Side-chain replacements in a minibinder for yeast RanBD1

A lone tryptophan stands out among the strands and loops of this site on the RanBD1 domain of Ran-specific GTPase-activating protein 1 from Saccharomyces cerevisiae. Every structure and binding verdict here comes from computation rather than experiment.

Target sequence: HFEPVVHLEKVDVKTMEEDEEVLYKVRAKLFRFDADAKEWKERGTGDCKFLKNKKTNKVRILMRRDKTLKICANHIIAPEYTLKPNVGSDRSWVYACTADIAEGEAEAFTFAIRFGSKENADKFKEEFEKAQEINKK

Starting 66-residue binder: ETMEEFLRRNFSPEEAEEARELLEEAARDSGLSLEDYFEMFRPLFRFFQKMDGNDGDFWSDYDEDQ

In silico complex, binder last:
């Protein structure tokens, strides 16, 4: 008999990325909405990577804060997520994320993500939607 | 402050029309009333306005998507 014990631990990110392919990388600032305070708060600034797992073929966002390297975003690019325009800014997107595991346990957020240019924001949307198509399968 | 007063104060007439259409579409997609969506949006608009003067150094060498 085999009885696996699965523990949800803090992510110990070493070289396990050998099982993942980087599809896309861009510099971004990530913000989250605090509904209780009715405020937006910065969540992290750094490289936003789209990683495809070679075994599962699922694409996720992984983002680490520059100096600390702590994970500030970790979630599957789910097909049901929708990038909404941010009125007054053509270099950012808003989307609801139902299950981010950057802190270990799944958490829902409304994220705003901001880029250095309109061109980068447009490319992010293109790559995000491509990842969603991959994840549908 | 109503959404129409906000839009008139912060945008030209053409920009306000575009903003209204975007807010209406976003609210519809979110399953929220336009009023509820606007109440989330307004603090984001102010938040990003405060930041626009302060983040130039972050972007100076960051176009890795070339």
């Amino acid at each position: 008999h085999f009885e696996p014990v699965v523990h949800l631990e803090k992510v110990d990110v070493k070289t396990m990325e050998e099982d993942e392919e980087v599809l896309y990388k861009v510099r971004a600032k990530l913000f989250r909405f605090d509904a209780d305070a009715k405020e937006w708060k910065e969540r992290g600034t750094g490289d936003c990577k789209f990683l495809k797992n070679k075994k599962t073929n699922k694409v996720r966002i992984l983002m680490r804060r520059d100096k600390t390297l702590k994970i500030c975003a970790n979630h599957i690019i789910a097909p049901e997520y929708t990038l909404k325009p941010n009125v007054g800014s053509d270099r950012s997107w808003v989307y609801a994320c139902t299950a981010d595991i950057a802190e270990g346990e799944a958490e829902a957020f409304t994220f705003a993500i901001r880029f250095g240019s309109k061109e980068n924001a447009d490319k992010f949307k293109e790559e995000f939607e491509k990842a969603q198509e991959i994840n549908k399968k | 402050e109503t959404m129409e007063e906000f839009l008139r104060r912060n945008f030209s007439p053409e920009e306000a029309e575009e903003a209204r259409e975007l807010l209406e579409e976003a609210a519809r997609d979110s399953g929220l009333s336009l009023e509820d969506y606007f109440e989330m949006f307004r603090p984001l608009f102010r938040f990003f306005q405060k930041m626009d003067g302060n983040d130039g150094d972050f972007w100076s060498d960051y176009d890795e998507d070339q």

The starting design has no reliably modelled pose. In which direction is binding pushed by Tyr37 to Trp and Met51 to Glu in helix 3, with loop replacements Tyr62 to Asp and Asp63 to Gln?

Prediction: Nowhere; it stays about level. The pose remains uncertain, and the starting design is kept.

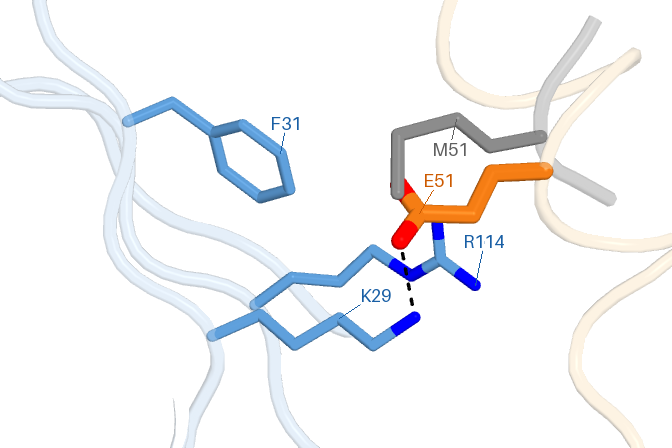
Met51 to Glu, with the old side chain gray, the new one orange, and target Lys29, Phe31 and Arg114 blue. Each close-up shows one of several predicted models, with close polar atoms joined by dashes; some don't hold up in repeat predictions, and the text doesn't count them.

Do the loop replacements Phe11 to Trp and Tyr62 to Lys make the design bind more tightly?

Prediction: No, binding is essentially unchanged. There are still no dependable contacts to interpret.

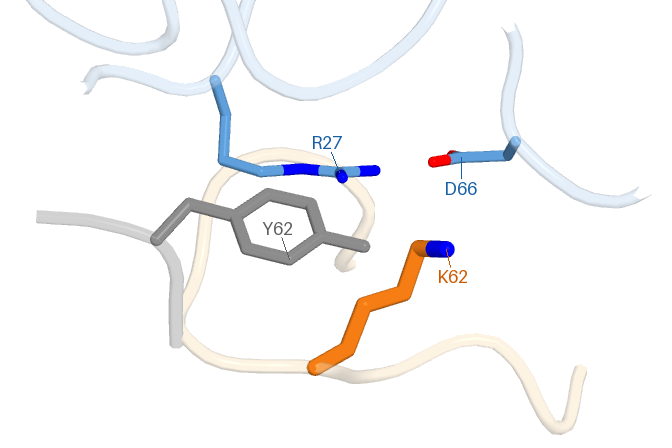
Tyr62 to Lys near target Arg27 and Asp66, with the old binder laid onto the new pose.

Is Pro43 to Arg in helix 3, with Asp61 to Ser in a loop, an improvement or a regression?

Prediction: A large improvement, giving a new best design so far. Arg43 lies against target Lys38 and hydrogen-bonds to its backbone, while Ser61 makes no lasting contact. Removing proline may also steady the helix, though neither replacement is tested alone.

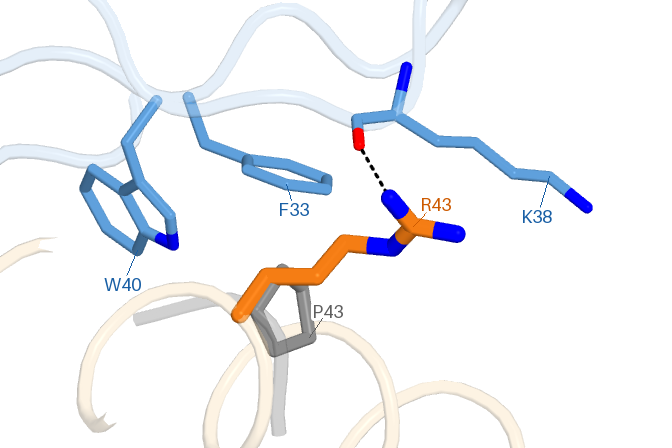
Pro43 to Arg with target Phe33, Lys38 and Trp40.

In helix 2, Glu25 grazes target Lys84, Asp29 forms a salt bridge with it, and Ser30 has no steady partner; loop residue Tyr62 rests on target Arg27. What affinity change is expected from Glu25 to Asp, Asp29 to Val, Ser30 to Glu and Tyr62 to Asp?

Prediction: A decrease. Asp25 loses contact, Val29 meets target Thr82, and Glu30 and Asp62 pair with target Lys84 and Arg27 respectively. These plausible contacts do not explain the decline.

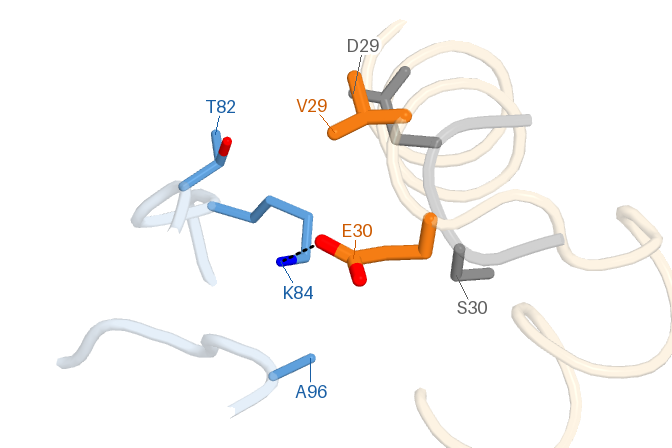
Asp29 to Val and Ser30 to Glu with target Thr82, Lys84 and Ala96.

Arg43 holds target Lys38, and Phe48, also in helix 3, touches target Phe31 and Arg114. In the binder's tail, Trp59 covers target Ala28, Lys29 and Arg114 through Gly116, while Gln66 brushes target Asn120. How would Arg43 to Asp, Phe48 to Glu, Trp59 to Met and Gln66 to Val change the interaction?

Prediction: They would weaken it greatly, leaving no reliable pose. Putting a charge where a ring was packed is one possible cause.

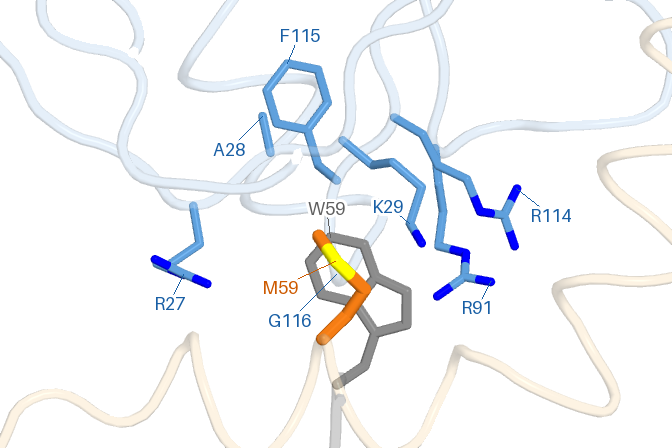
Trp59 to Met with target Ala28, Lys29 and Arg114.

Binder loop residue Leu32 has no steady partner, while Met51 touches target Phe31. Are Leu32 to Met, Arg43 to Pro, Met51 to Glu and Trp59 to Phe together a help, a hindrance or neither?

Prediction: A major hindrance. The binder cannot be placed with confidence, perhaps because proline disturbs helix 3 and cannot supply arginine's hydrogen bond.

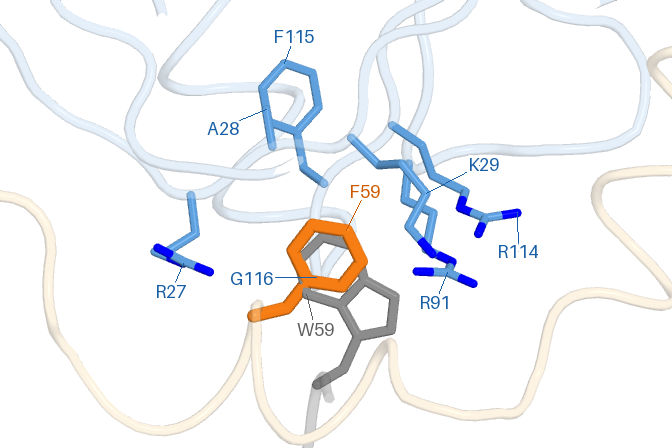
Trp59 to Phe with target Ala28, Lys29 and Arg114.

Phe47 in helix 3 leans on target Phe31 and Trp40. Which way does binding move with Phe47 to Met, Phe48 to Thr, Tyr62 to Gln and Gln66 to Leu?

Prediction: Sharply downward. Met47 keeps both partners, Gln62 hydrogen-bonds to target Asn120, and Leu66 brushes target Val22. Thr48 loses target Phe31 and only grazes Arg114, suggesting it is too small for this position.

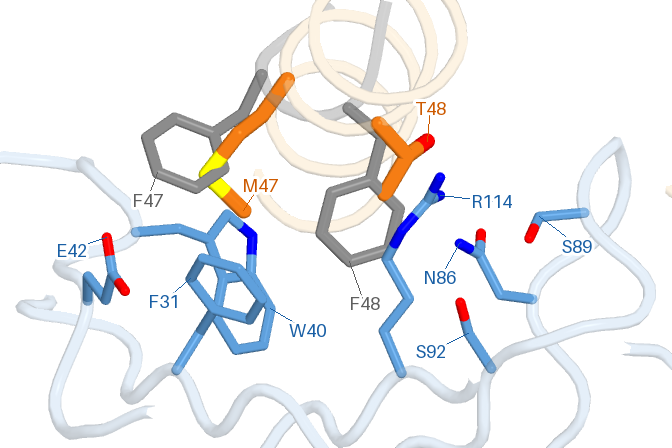
Phe48 to Thr and Phe47 to Met with target Phe31, Trp40 and Arg114.

Met40 in helix 3 nestles against target Phe33, Trp40 and Thr110, with a backbone hydrogen bond to that tryptophan. Does a variant with Met40 to Tyr and Met51 to Ile bind more tightly?

Prediction: No; binding is much weaker, and no dependable pose emerges. A rigid ring or branched side chain may fit poorly where flexible methionine sat.

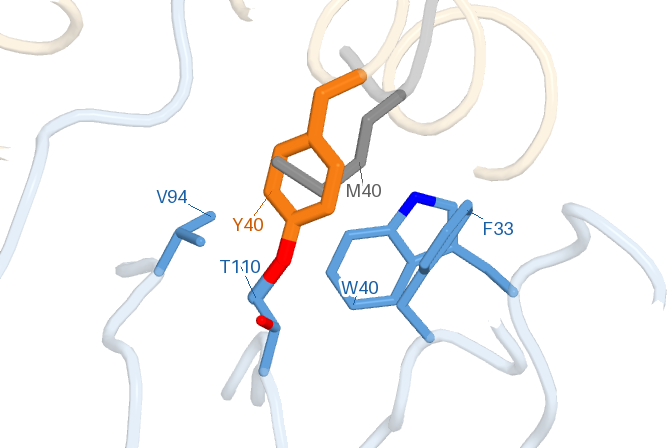
Met40 to Tyr with target Phe33, Trp40, Val94 and Thr110.

Phe58 in the tail contacts target Arg27, Lys29 and Thr45. Is Met51 to Gln with Phe58 to Tyr an improvement or a regression?

Prediction: Neither; it performs on par and is not kept. Gln51 retains target Phe31 and hydrogen-bonds to Arg114, while Tyr58 loses target Arg27. Gains and losses may cancel.

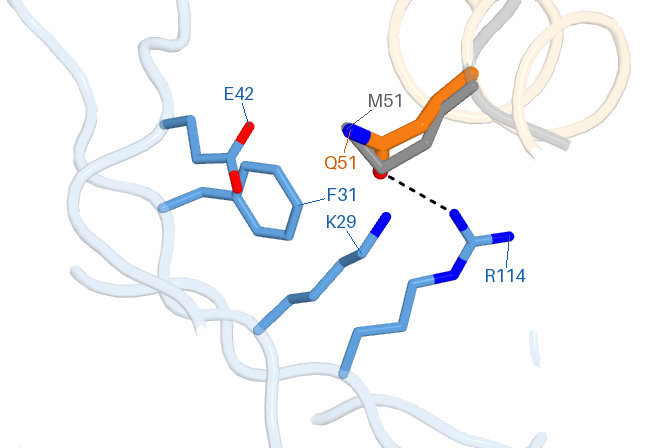
Met51 to Gln with target Lys29, Phe31 and Arg114.

Glu64 in the tail has no lasting target contact. What is the expected affinity change for Asp29 to Val, Ser30 to Glu, Phe47 to Leu and Glu64 to Asp?

Prediction: An increase, making this the best design so far. Val29 meets target Thr82, Glu30 takes over the salt bridge to target Lys84, and Asp64 stays free. Leu47 keeps target Phe31 but loses Trp40. Binder Leu23 and Met51 now reach target Val87 and Lys29 respectively, so the helices may seat better, though no single replacement can take the credit.

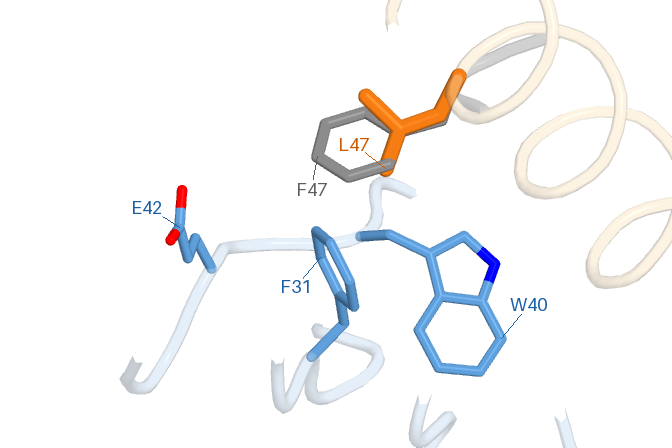
Phe47 to Leu with target Phe31, Trp40 and Glu42.

Binder Phe48 and Trp59 both touch target Arg114, and Trp59 now also reaches target Arg27. How would Phe48 to Met and Trp59 to Leu change the interaction?

Prediction: They would weaken it greatly. Met48 keeps its partners and Leu59 loses only target Arg27, but helix 2 loses contacts with target Val87 and Thr82. Local contacts explain little; the ring at binder position 48 may help set the overall fit.

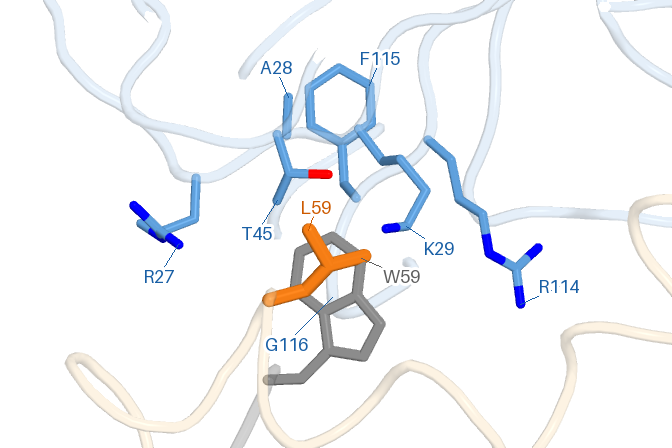
Trp59 to Leu with target Arg27, Lys29 and Arg114.

Leu22 in helix 2 rests on target Pro85 and Val87. Do Leu22 to Trp, Glu30 to Lys, Leu47 to Val and Trp59 to Tyr help, hinder or do neither?

Prediction: They hinder binding severely. Val47 and Tyr59 keep their partners, and Tyr59 adds a hydrogen bond to target Arg114. However, Trp22 trades target Val87 for Lys84, and Lys30 shifts to target Ala96. Swapping the salt bridge for like charges probably contributes.

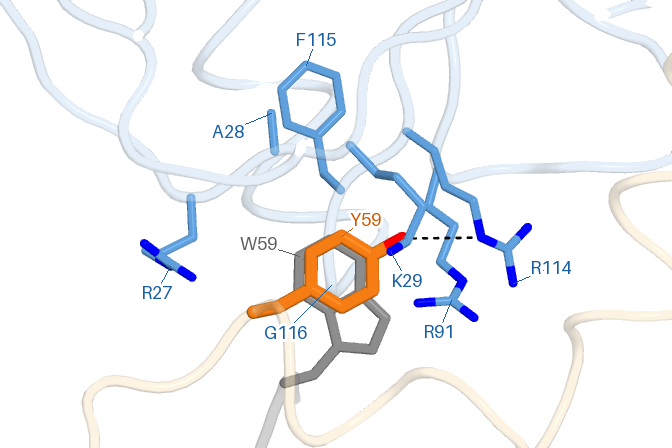
Trp59 to Tyr with target Arg27, Lys29 and Arg114.

Binder Phe58, Trp59 and Tyr62 all touch target Arg27. In which direction do Leu22 to Ile, Phe58 to Ala, Trp59 to Leu and Tyr62 to Asp push binding?

Prediction: Upward, and this becomes the best design so far. Ile22 keeps its partners, Leu59 keeps all but target Arg27, and Asp62 has none. Ala58 makes a backbone hydrogen bond to that arginine, and binder Asp55 gains a salt bridge to target Arg91. A slimmer tail may settle more easily. Since Leu59 is tolerated here, its earlier companion Met48 looks the likelier liability.

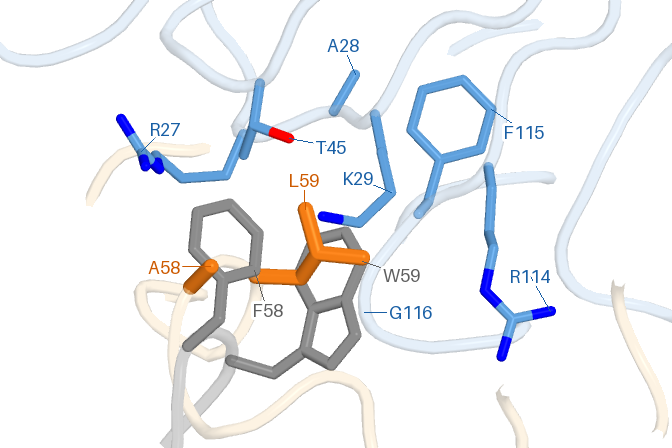
Trp59 to Leu and Phe58 to Ala with target Arg27, Lys29 and Arg114.

Leu47, Phe48 and Met51 gather around target Phe31, and loop residue Asp55 pairs with target Arg91 and Arg114. Do Leu47 to Val, Phe48 to Met, Met51 to Trp and Asp55 to Gly tighten binding?

Prediction: No; binding is far weaker, and the pose becomes uncertain. Reshaping the hydrophobic cluster and removing the acid could both contribute.

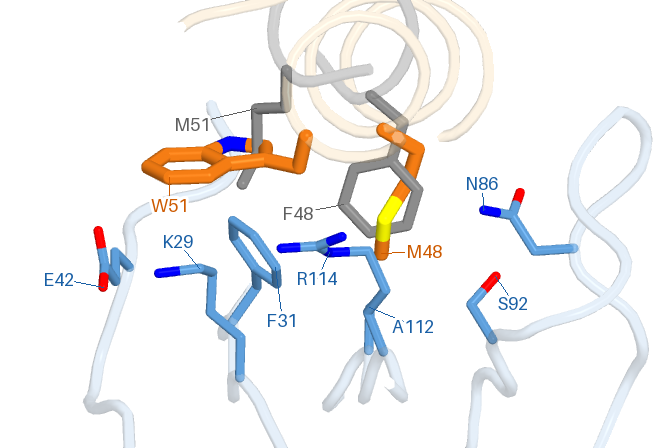
Phe48 to Met and Met51 to Trp with target Lys29, Phe31 and Arg114.

In helix 3, Phe41 touches target Val87 and Phe45 covers target Gly88; binder Asp62 and Gln66 lack steady partners. Is the variant with Phe41 to Val, Phe45 to Gln, Asp62 to Ser and Gln66 to Asp an improvement or a regression?

Prediction: A large regression. Val41 keeps its partner, Ser62 meets target Val26, and Asp66 stays free. Gln45 only skims the target loop, where binder Phe11, Ala19 and Ile22 also lose contacts. Poorer hydrophobic cover of that loop is a likely cause.

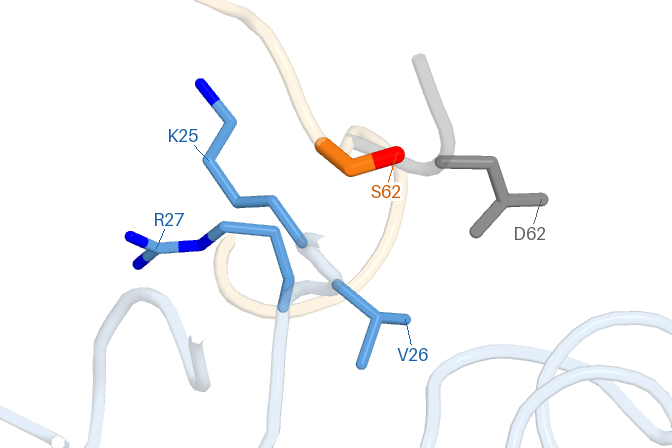
Asp62 to Ser near target Lys25, Val26 and Arg27, with the old binder laid onto the new pose.

Neither binder Glu25 nor loop residue Asp57 now touches the target steadily. What affinity change is expected from Glu25 to Asp and Asp57 to Gly?

Prediction: A decrease. Neither new residue makes steady contact. Binder Asp63 gains a salt bridge to target Arg27, but Tyr37, Asp55 and Ala58 lose their links to target Lys84, Arg91 and Arg27 respectively. The effect may be indirect, since aspartate favors helices less than glutamate and glycine loosens loops.

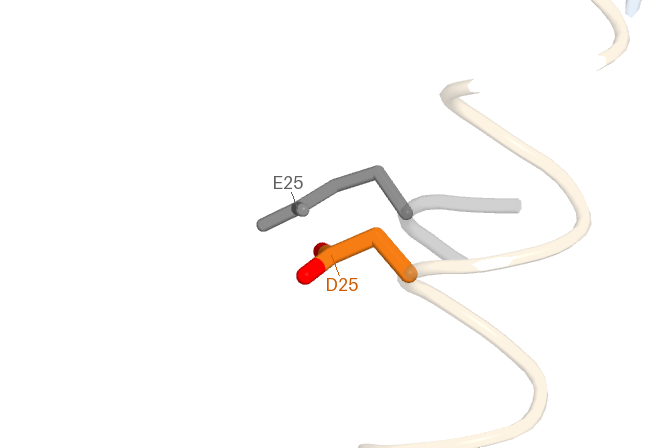
Glu25 to Asp, with no target residue close enough to draw.

Leu44 in helix 3 fits against target Trp40, Asn86 and Ala112, a turn away from binder Leu47. How would Leu44 to Trp and Leu47 to Met change the interaction?

Prediction: They would weaken it greatly, with no trustworthy pose remaining. Met47 kept its contacts in an earlier variant, so crowding by Trp44 seems the likelier cause.

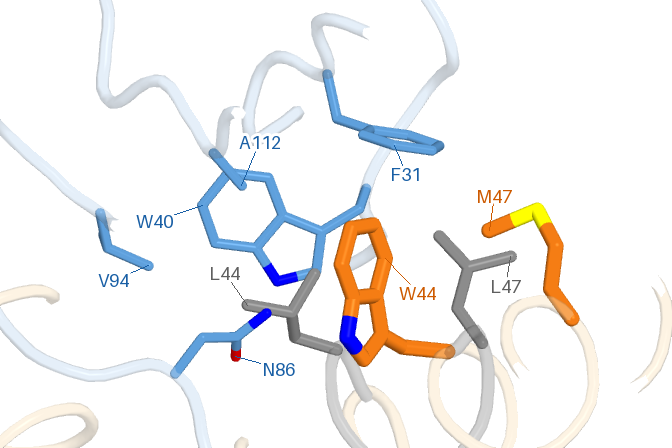
Leu44 to Trp and Leu47 to Met with target Phe31, Trp40, Asn86 and Ala112.

The best design overall carries Ile22, Val29, Glu30, Arg43, Leu47, Ala58, Leu59, Ser61, Asp62 and Asp64. It is predicted to bind far better than the start, with moderate confidence in its modelled interface.

Final sequence: ETMEEFLRRNFSPEEAEEAREILEEAARVEGLSLEDYFEMFRRLFRLFQKMDGNDGDALSSDDDDQ

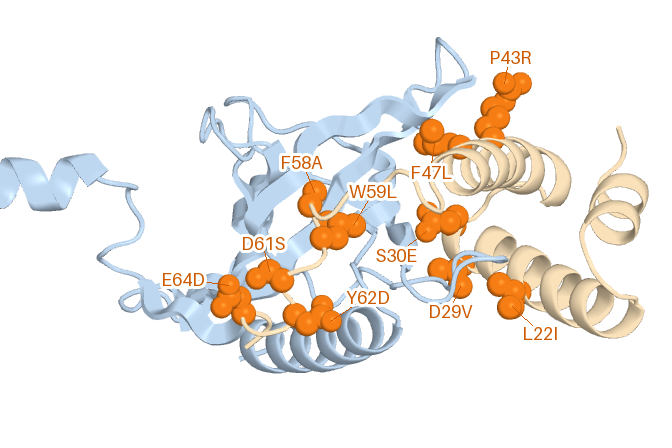
The final complex, with the target pale blue, the binder pale orange and side chains that differ from the start as orange spheres.

The predictions favor a hydrophobic face on helix 3: flexible Met40 and medium-sized Leu44 against target Trp40, and Leu47, aromatic Phe48 and Met51 around target Phe31. Nonpolar binder residues Phe11, Ala19, Ile22, Leu23, Phe41 and Phe45 cover the target loop from Pro85 to Gly88. Around this core, Glu30 pairs with target Lys84, Asp52 and Asp55 with target Arg91 and Arg114, and Arg43 reaches the backbone of target Lys38. In the tail, Ala58 and Leu59 can stand in for aromatic rings.

Because replacements come in groups, the cautions are inferences. The predictions disfavor proline at binder position 43, bulky rings at 40 and 44, loss of the rings at 45 and 48, a positive charge at 30, and aspartate at 25.